Substitutions in a minibinder directed at an Actinoplanes flavin reductase

A tryptophan on a target helix lay at the centre of the site, among hydrophobic side chains and near a glutamate. The target was an Actinoplanes flavin reductase, possibly one domain of it, and the binder a 69-residue helical miniprotein. All structures and outcomes below were computed and remain unverified by experiment.

Target sequence: MDGGHRPKRPEWDCAACGRDWPCDPAREELAADTGGGTTLAVLMWTYLEDFALDAGPGPFAGAFDRFIAWTRGGTRGQ

Starting binder: MSKKEKIEEAKKKLKKHLEKKIKNIKDEEKKELIKSVIDRALLLLEIFAGKGFDIEEFVEMISKMIDLL

The predicted pose of the binder on its target:
């Protein structure tokens, strides 16, 4: 927990580095913890839902890319 | 068409999309995981409608999620 790259709610900045969560270290940790793939994508969808609830009604342009798209396998269109 | 009917129609289309995606998946654990997350997303869609969210935006994101899984 201490020094972890976790979302600081409701802003969803990284509690450790201050960048938009999931930051690069958080993405690495999440991929390692889940083994990647479908499990990772499913986990990240639940975070997207929480983010949307915190942000309230409004356009969510870029949210799918921010939370979900990066979880695709590494060989998708080099 | 009422707001409730529009939501139910969108859910039907998304469920059909999900069934097509997973019907050839042999990994039972993966299949159940995909079903579980999408079922929850559809329930949340109703809650979002009650809170004034743009439902079409979330329907699109759920569809993209199904395609990604």

Each round altered the template, meaning the best binder so far, initially the starting design.

Round 1 introduced Phe53Arg/Leu69Glu. The binder's loop residue Phe53 had rested against target Ala52, Gly56, Pro57 and Phe60, and its terminal Leu69 against target Thr38. Predicted binding deteriorated sharply, and no reliable complex emerged. Charges probably suited these largely nonpolar contacts poorly. The template was kept.

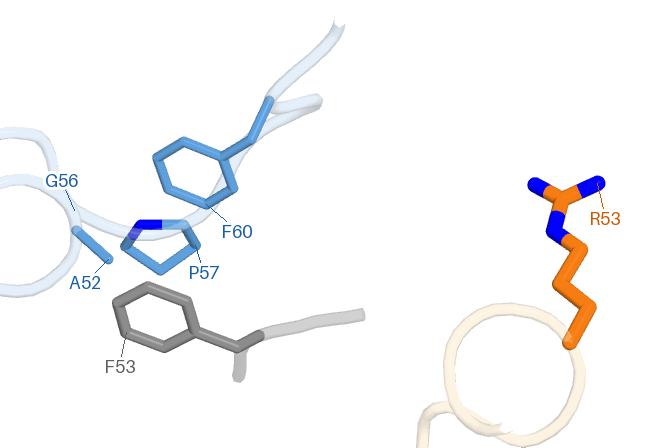
Phe53Arg overlaid on the template's pose near target Ala52, Gly56, Pro57 and Phe60, with the old side chain gray, the new orange and target residues blue. Here and below, any dashes link polar atoms that lie close in one sampled model; the description keeps to bonds found in a majority of the models.

Round 2 tested Leu33Ile/Glu57Leu. Binder Leu33 had touched target Val42, while Glu57 lay against target Pro59 and Phe60, hydrogen-bonding to the latter's backbone. The calculation suggested essentially unchanged binding, so the template stayed. Ile33 still met Val42, and Leu57 shifted to target Ala61. New packing elsewhere on Phe60 may have offset the lost hydrogen bond.

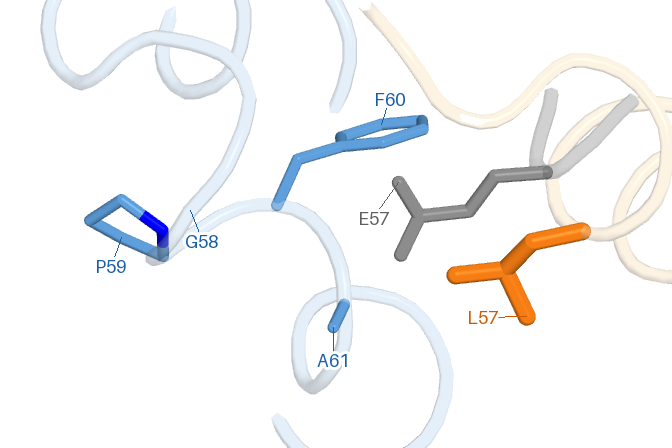
Glu57Leu beside target Pro59, Phe60 and Ala61.

In round 3, Phe53Met/Met61Glu replaced the loop phenylalanine and a helix 3 methionine that contacted target Trp45 and Phe64. Modelled binding moved far downward, without a dependable pose, and the pair was discarded. Burying a carboxylate between aromatic rings was probably costly, although losing Phe53 could also have been responsible.

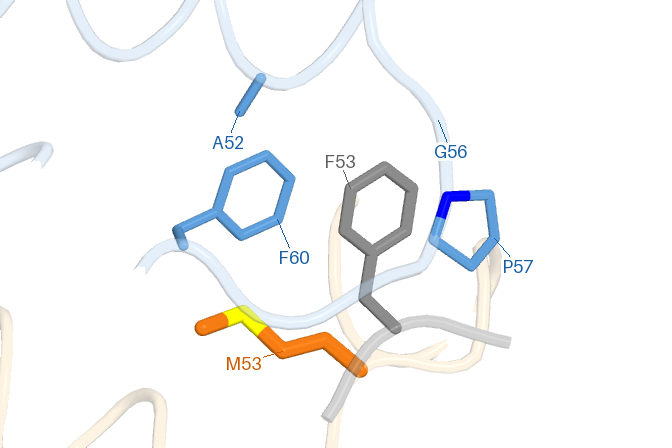
Phe53Met overlaid on the template's pose near target Ala52, Pro57 and Phe60.

Round 4 combined Leu33Ala/Lys51Val. Binder Leu33 had covered target Val42, whereas Lys51 only grazed target Pro57. The variant ended up with much weaker predicted binding and was dropped. Its position on the target was uncertain, but alanine may have been too short for a contact that leucine and isoleucine both made.

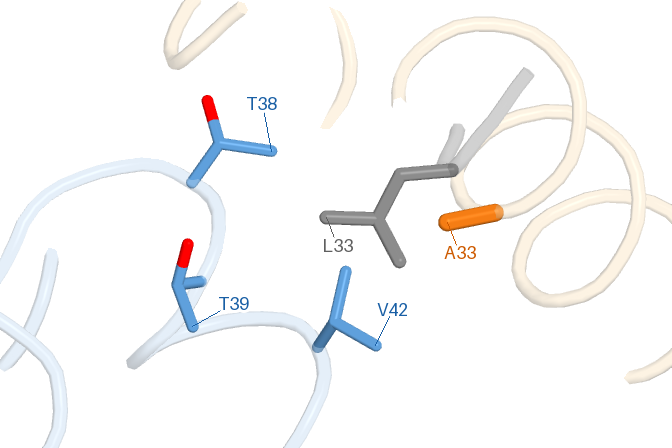
Leu33Ala beside target Thr38, Thr39 and Val42.

Round 5 brought Phe53Val/Ile62Leu, altering the binder's contacts with the target's Pro57 loop and Trp45, respectively. The variant was expected to fall far short of the template, which remained. No convincing complex formed. Valine presumably could not span the ring's footprint, though reshaping position 62 may also have mattered.

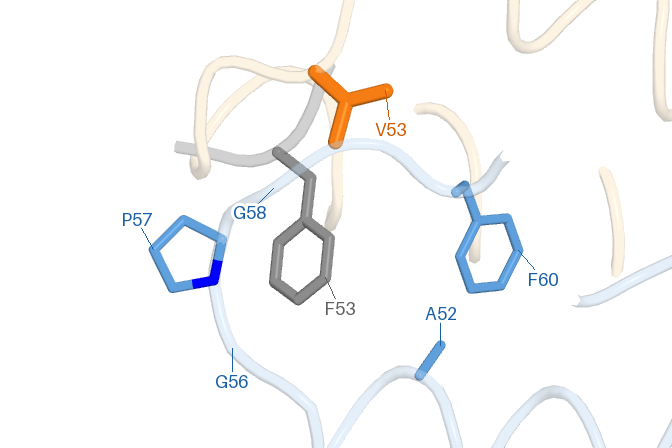
Phe53Val beside target Ala52, Pro57 and Phe60.

Round 6 concerned Phe53Leu/Glu57Ala, at two binder residues that shared target Phe60. The pair hurt predicted binding and was set aside. Leu53 reached target Pro57 and Phe60 but not Ala52 or Gly56, and Ala57 made no lasting contact. Thinner coverage of the target loop was the likely cause.

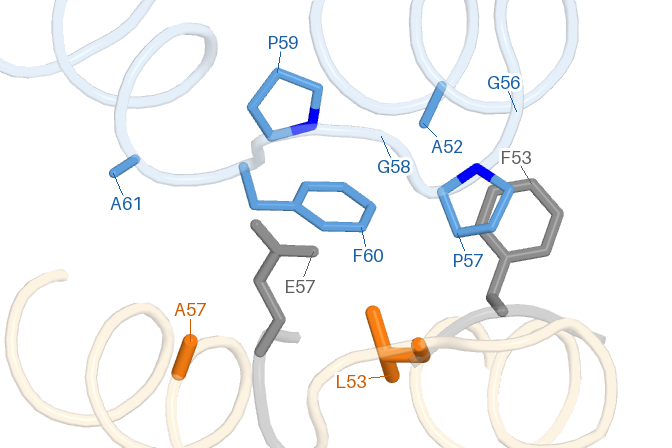
Phe53Leu/Glu57Ala beside target Ala52, Pro57, Pro59 and Phe60.

Round 7 tested Arg40Glu/Lys51Arg. Binder Arg40 had only brushed target Thr46 and Glu49, and Lys51 target Pro57. Binding probably persisted unchanged, and the template was retained. Glu40 had no stable partner and Arg51 skimmed target Leu53 and Pro57, suggesting that both positions were peripheral in this template.

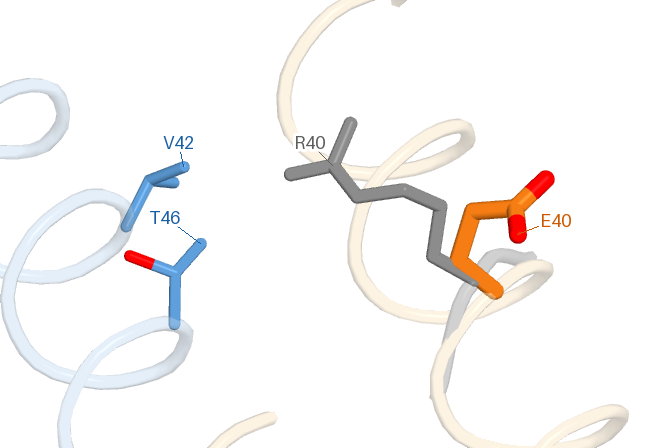
Arg40Glu beside target Val42 and Thr46.

In round 8, Leu44Met/Phe58Ile replaced binder residues lying against target Glu49 and against target Ala52 and Phe60, respectively. The calculation suggested similar binding, leaving the template in place. Met44 additionally reached target Leu53, while Ile58 scarcely met Phe60. Binder Met61 now touched that ring, so gains and losses may have balanced.

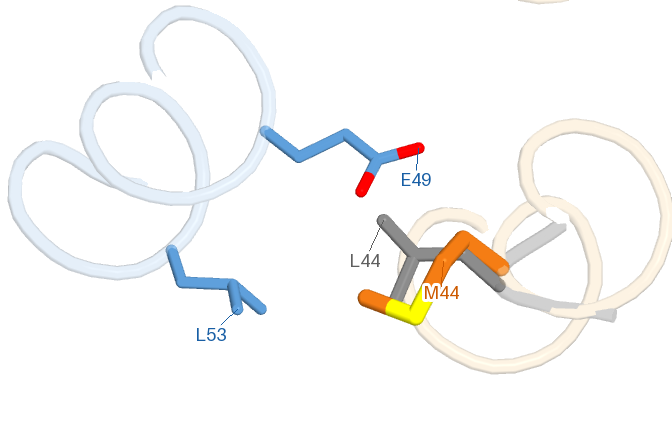
Leu44Met beside target Glu49 and Leu53.

Round 9 introduced Ala41Glu/Leu44Val in helix 2, where binder Ala41 had sat against target Trp45 and Leu44 against target Glu49. Modelled binding dropped steeply, and the pair was not kept. Val44 preserved its contact. Glu41 hydrogen-bonded to Trp45 but came close to Glu49, and binder Val37 lost the tryptophan. Charge repulsion and crowding plausibly outweighed the new bond.

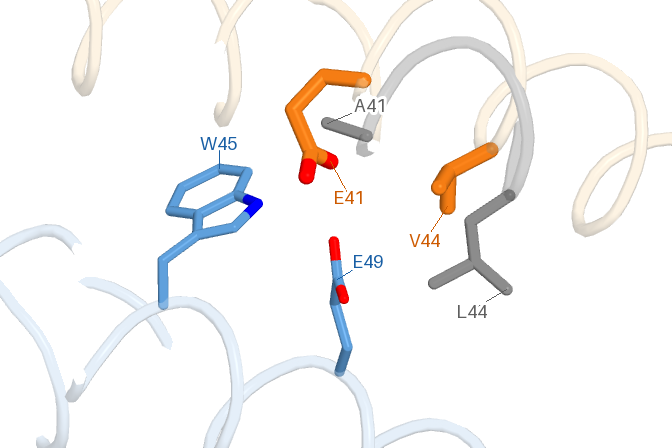
Ala41Glu/Leu44Val beside target Trp45 and Glu49.

Round 10 combined Val37Ile/Arg40Ser. Binder Val37 had nestled against target Val42 and Trp45, with Arg40 at the rim. The variant ended up with far poorer predicted binding and no trustworthy pose, and was dropped. Since Arg40 had been replaceable in round 7, crowding by isoleucine was the likelier, though unproven, explanation.

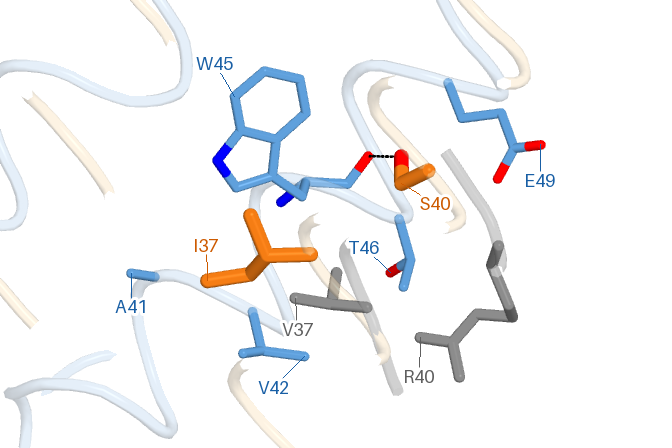
Val37Ile/Arg40Ser beside target Val42, Trp45, Thr46 and Glu49.

Round 11 applied Lys30Gln/Phe48Gln to binder residues that had touched target Thr38 and Leu53, respectively. The variant was expected to fall well below the template, which stood. Gln30 hydrogen-bonded to Thr38, but Gln48 made only glancing contacts, and binder Phe53 and Phe58 both lost target Ala52. A polar amide probably loosened this aromatic cluster.

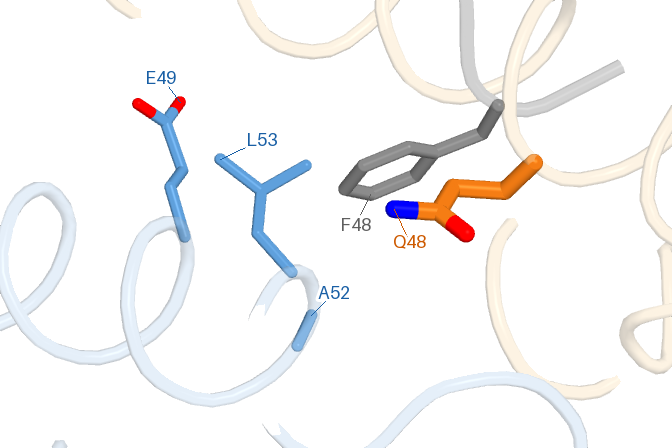
Phe48Gln beside target Glu49, Ala52 and Leu53.

Round 12 concerned Leu44Val/Met65Phe. Binder Leu44 had contacted target Glu49, and Met65 target Ala41 and Trp45. The pair helped predicted binding and became the template. Val44 still met Glu49, while Phe65 kept both of methionine's partners and added target Ile68, although binder Leu69 eased away from target Thr38. The ring plausibly filled this hydrophobic patch better, but neither substitution was tested alone.

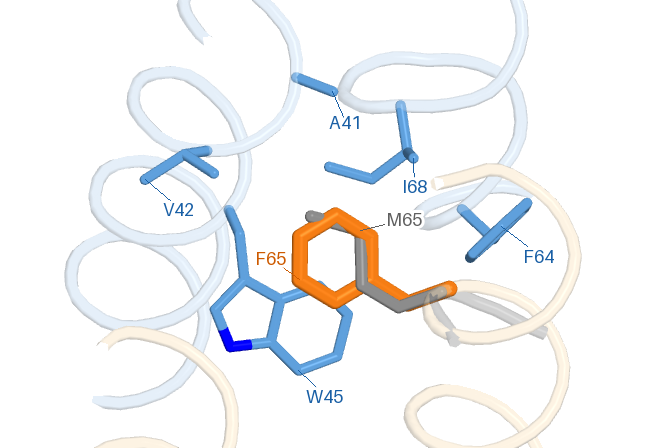
Met65Phe beside target Ala41, Trp45, Phe64 and Ile68.

In round 13, Val44Ile/Phe65Val altered the same binder positions, which faced target Glu49 and the Trp45 patch. Predicted binding deteriorated greatly, and the round 12 template was kept. Ile44 retained Glu49, whereas Val65 touched target Phe64 and Ile68 but lost Ala41 and Trp45. Position 65 apparently needed enough length to reach the tryptophan.

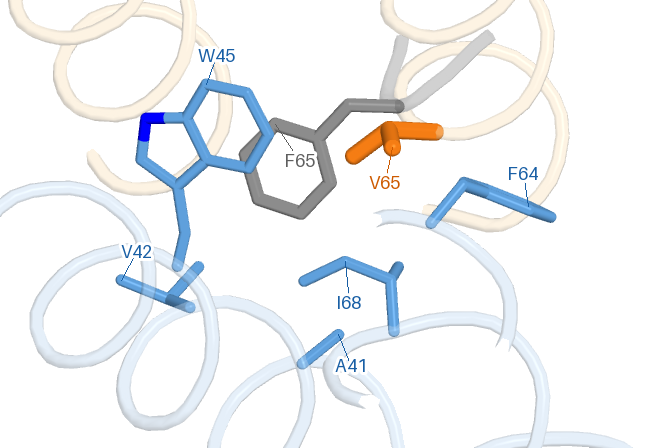
Phe65Val beside target Ala41, Trp45, Phe64 and Ile68.

Round 14 tested Ala41Glu/Glu57Ala, at the binder's contacts with target Trp45 and with target Pro59 and Phe60. The calculation suggested poorer binding, and the pair was discarded. Glu41 again hydrogen-bonded to Trp45 near the like-charged Glu49, and binder Lys30, Ile34 and Val37 lost contacts, as though helix 2 had been displaced. Ala57 had no steady partner and may have added to the loss.

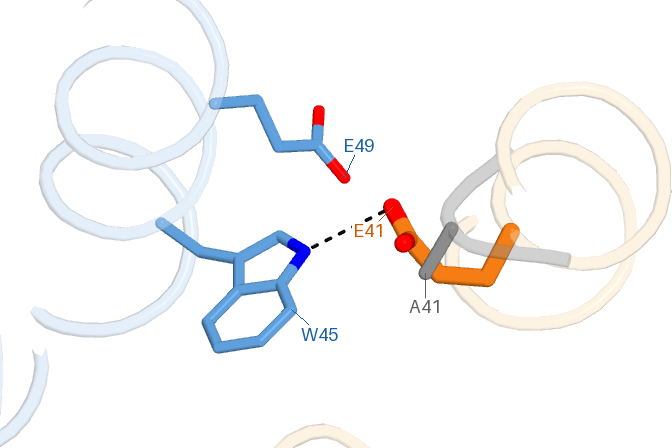
Ala41Glu beside target Trp45 and Glu49.

Round 15 introduced Glu57Tyr/Leu69Ile. Binder Glu57 had engaged target Pro59 and Phe60, while Leu69 by now only grazed target Thr38, Ala41 and Val42. Modelled binding moved downward, so the template stayed. Tyr57 kept the packing and backbone hydrogen bond at Phe60 but lost Pro59, and Ile69 brushed Ala41 alone. These small differences did not clearly explain the result.

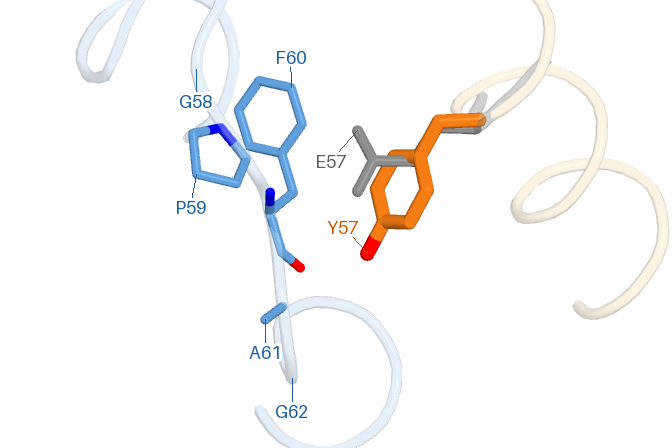
Glu57Tyr beside target Pro59, Phe60 and Ala61.

Round 16 combined Asp54Ser/Leu68Phe. Binder Asp54 had no persistent target contact, whereas Leu68 lay against target Phe64, Ile68 and Arg72. The variant ended up with better predicted binding and was adopted. Ser54 also lacked a partner. Phe68 kept leucine's contacts, added target Ala41 and Ala69, and hydrogen-bonded through its backbone to Arg72. Broader packing was the likely reason, though an indirect effect of Ser54 could not be excluded.

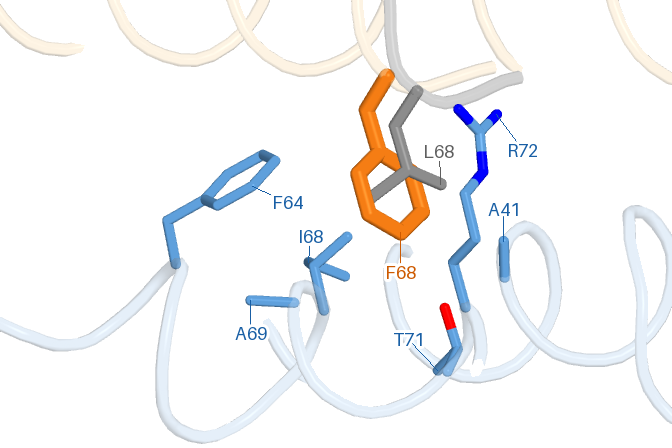
Leu68Phe beside target Ala41, Phe64, Ile68, Ala69 and Arg72.

The best design overall carried Leu44Val/Asp54Ser/Met65Phe/Leu68Phe. It was predicted to bind better than the starting design, through a confidently modelled interface that also included a salt bridge between binder Arg40 and target Glu49.

Final binder: MSKKEKIEEAKKKLKKHLEKKIKNIKDEEKKELIKSVIDRALLVLEIFAGKGFSIEEFVEMISKFIDFL

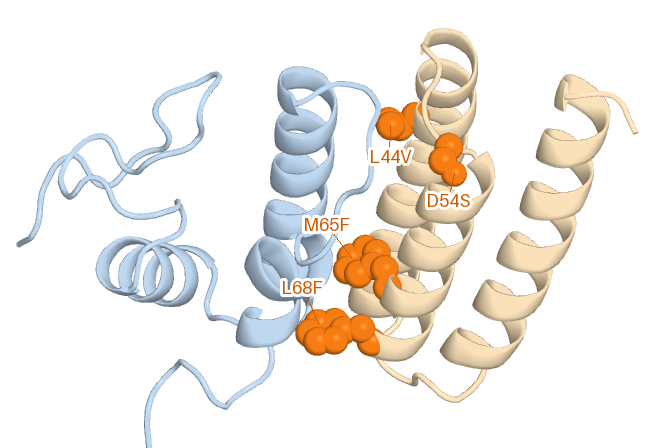
The final complex, with the target pale blue, the binder pale orange and side chains differing from the start as orange spheres.

With substitutions always paired, single-position preferences remained inferences. Overall, the predictions favored a hydrophobic binder face enclosing target Trp45, with compact Val37 and Ala41 on helix 2 and larger Met61, Ile62 and Phe65 on helix 3. They favored phenylalanine at binder positions 65 and 68 over target Ala41, Phe64 and Ile68, and at 48 and 53 against target Ala52, Leu53 and the Pro57 loop. Leucine or isoleucine suited binder position 33 against target Val42, and glutamate or leucine suited position 57, while 40, 44 and 58 tolerated some variation. The predictions argued against shortening binder residues 33, 53, 57 or 65, enlarging 37, placing an acid at 41 near target Glu49, and putting polar or charged side chains at 48, 53 or 61, even when a variant gained a hydrogen bond.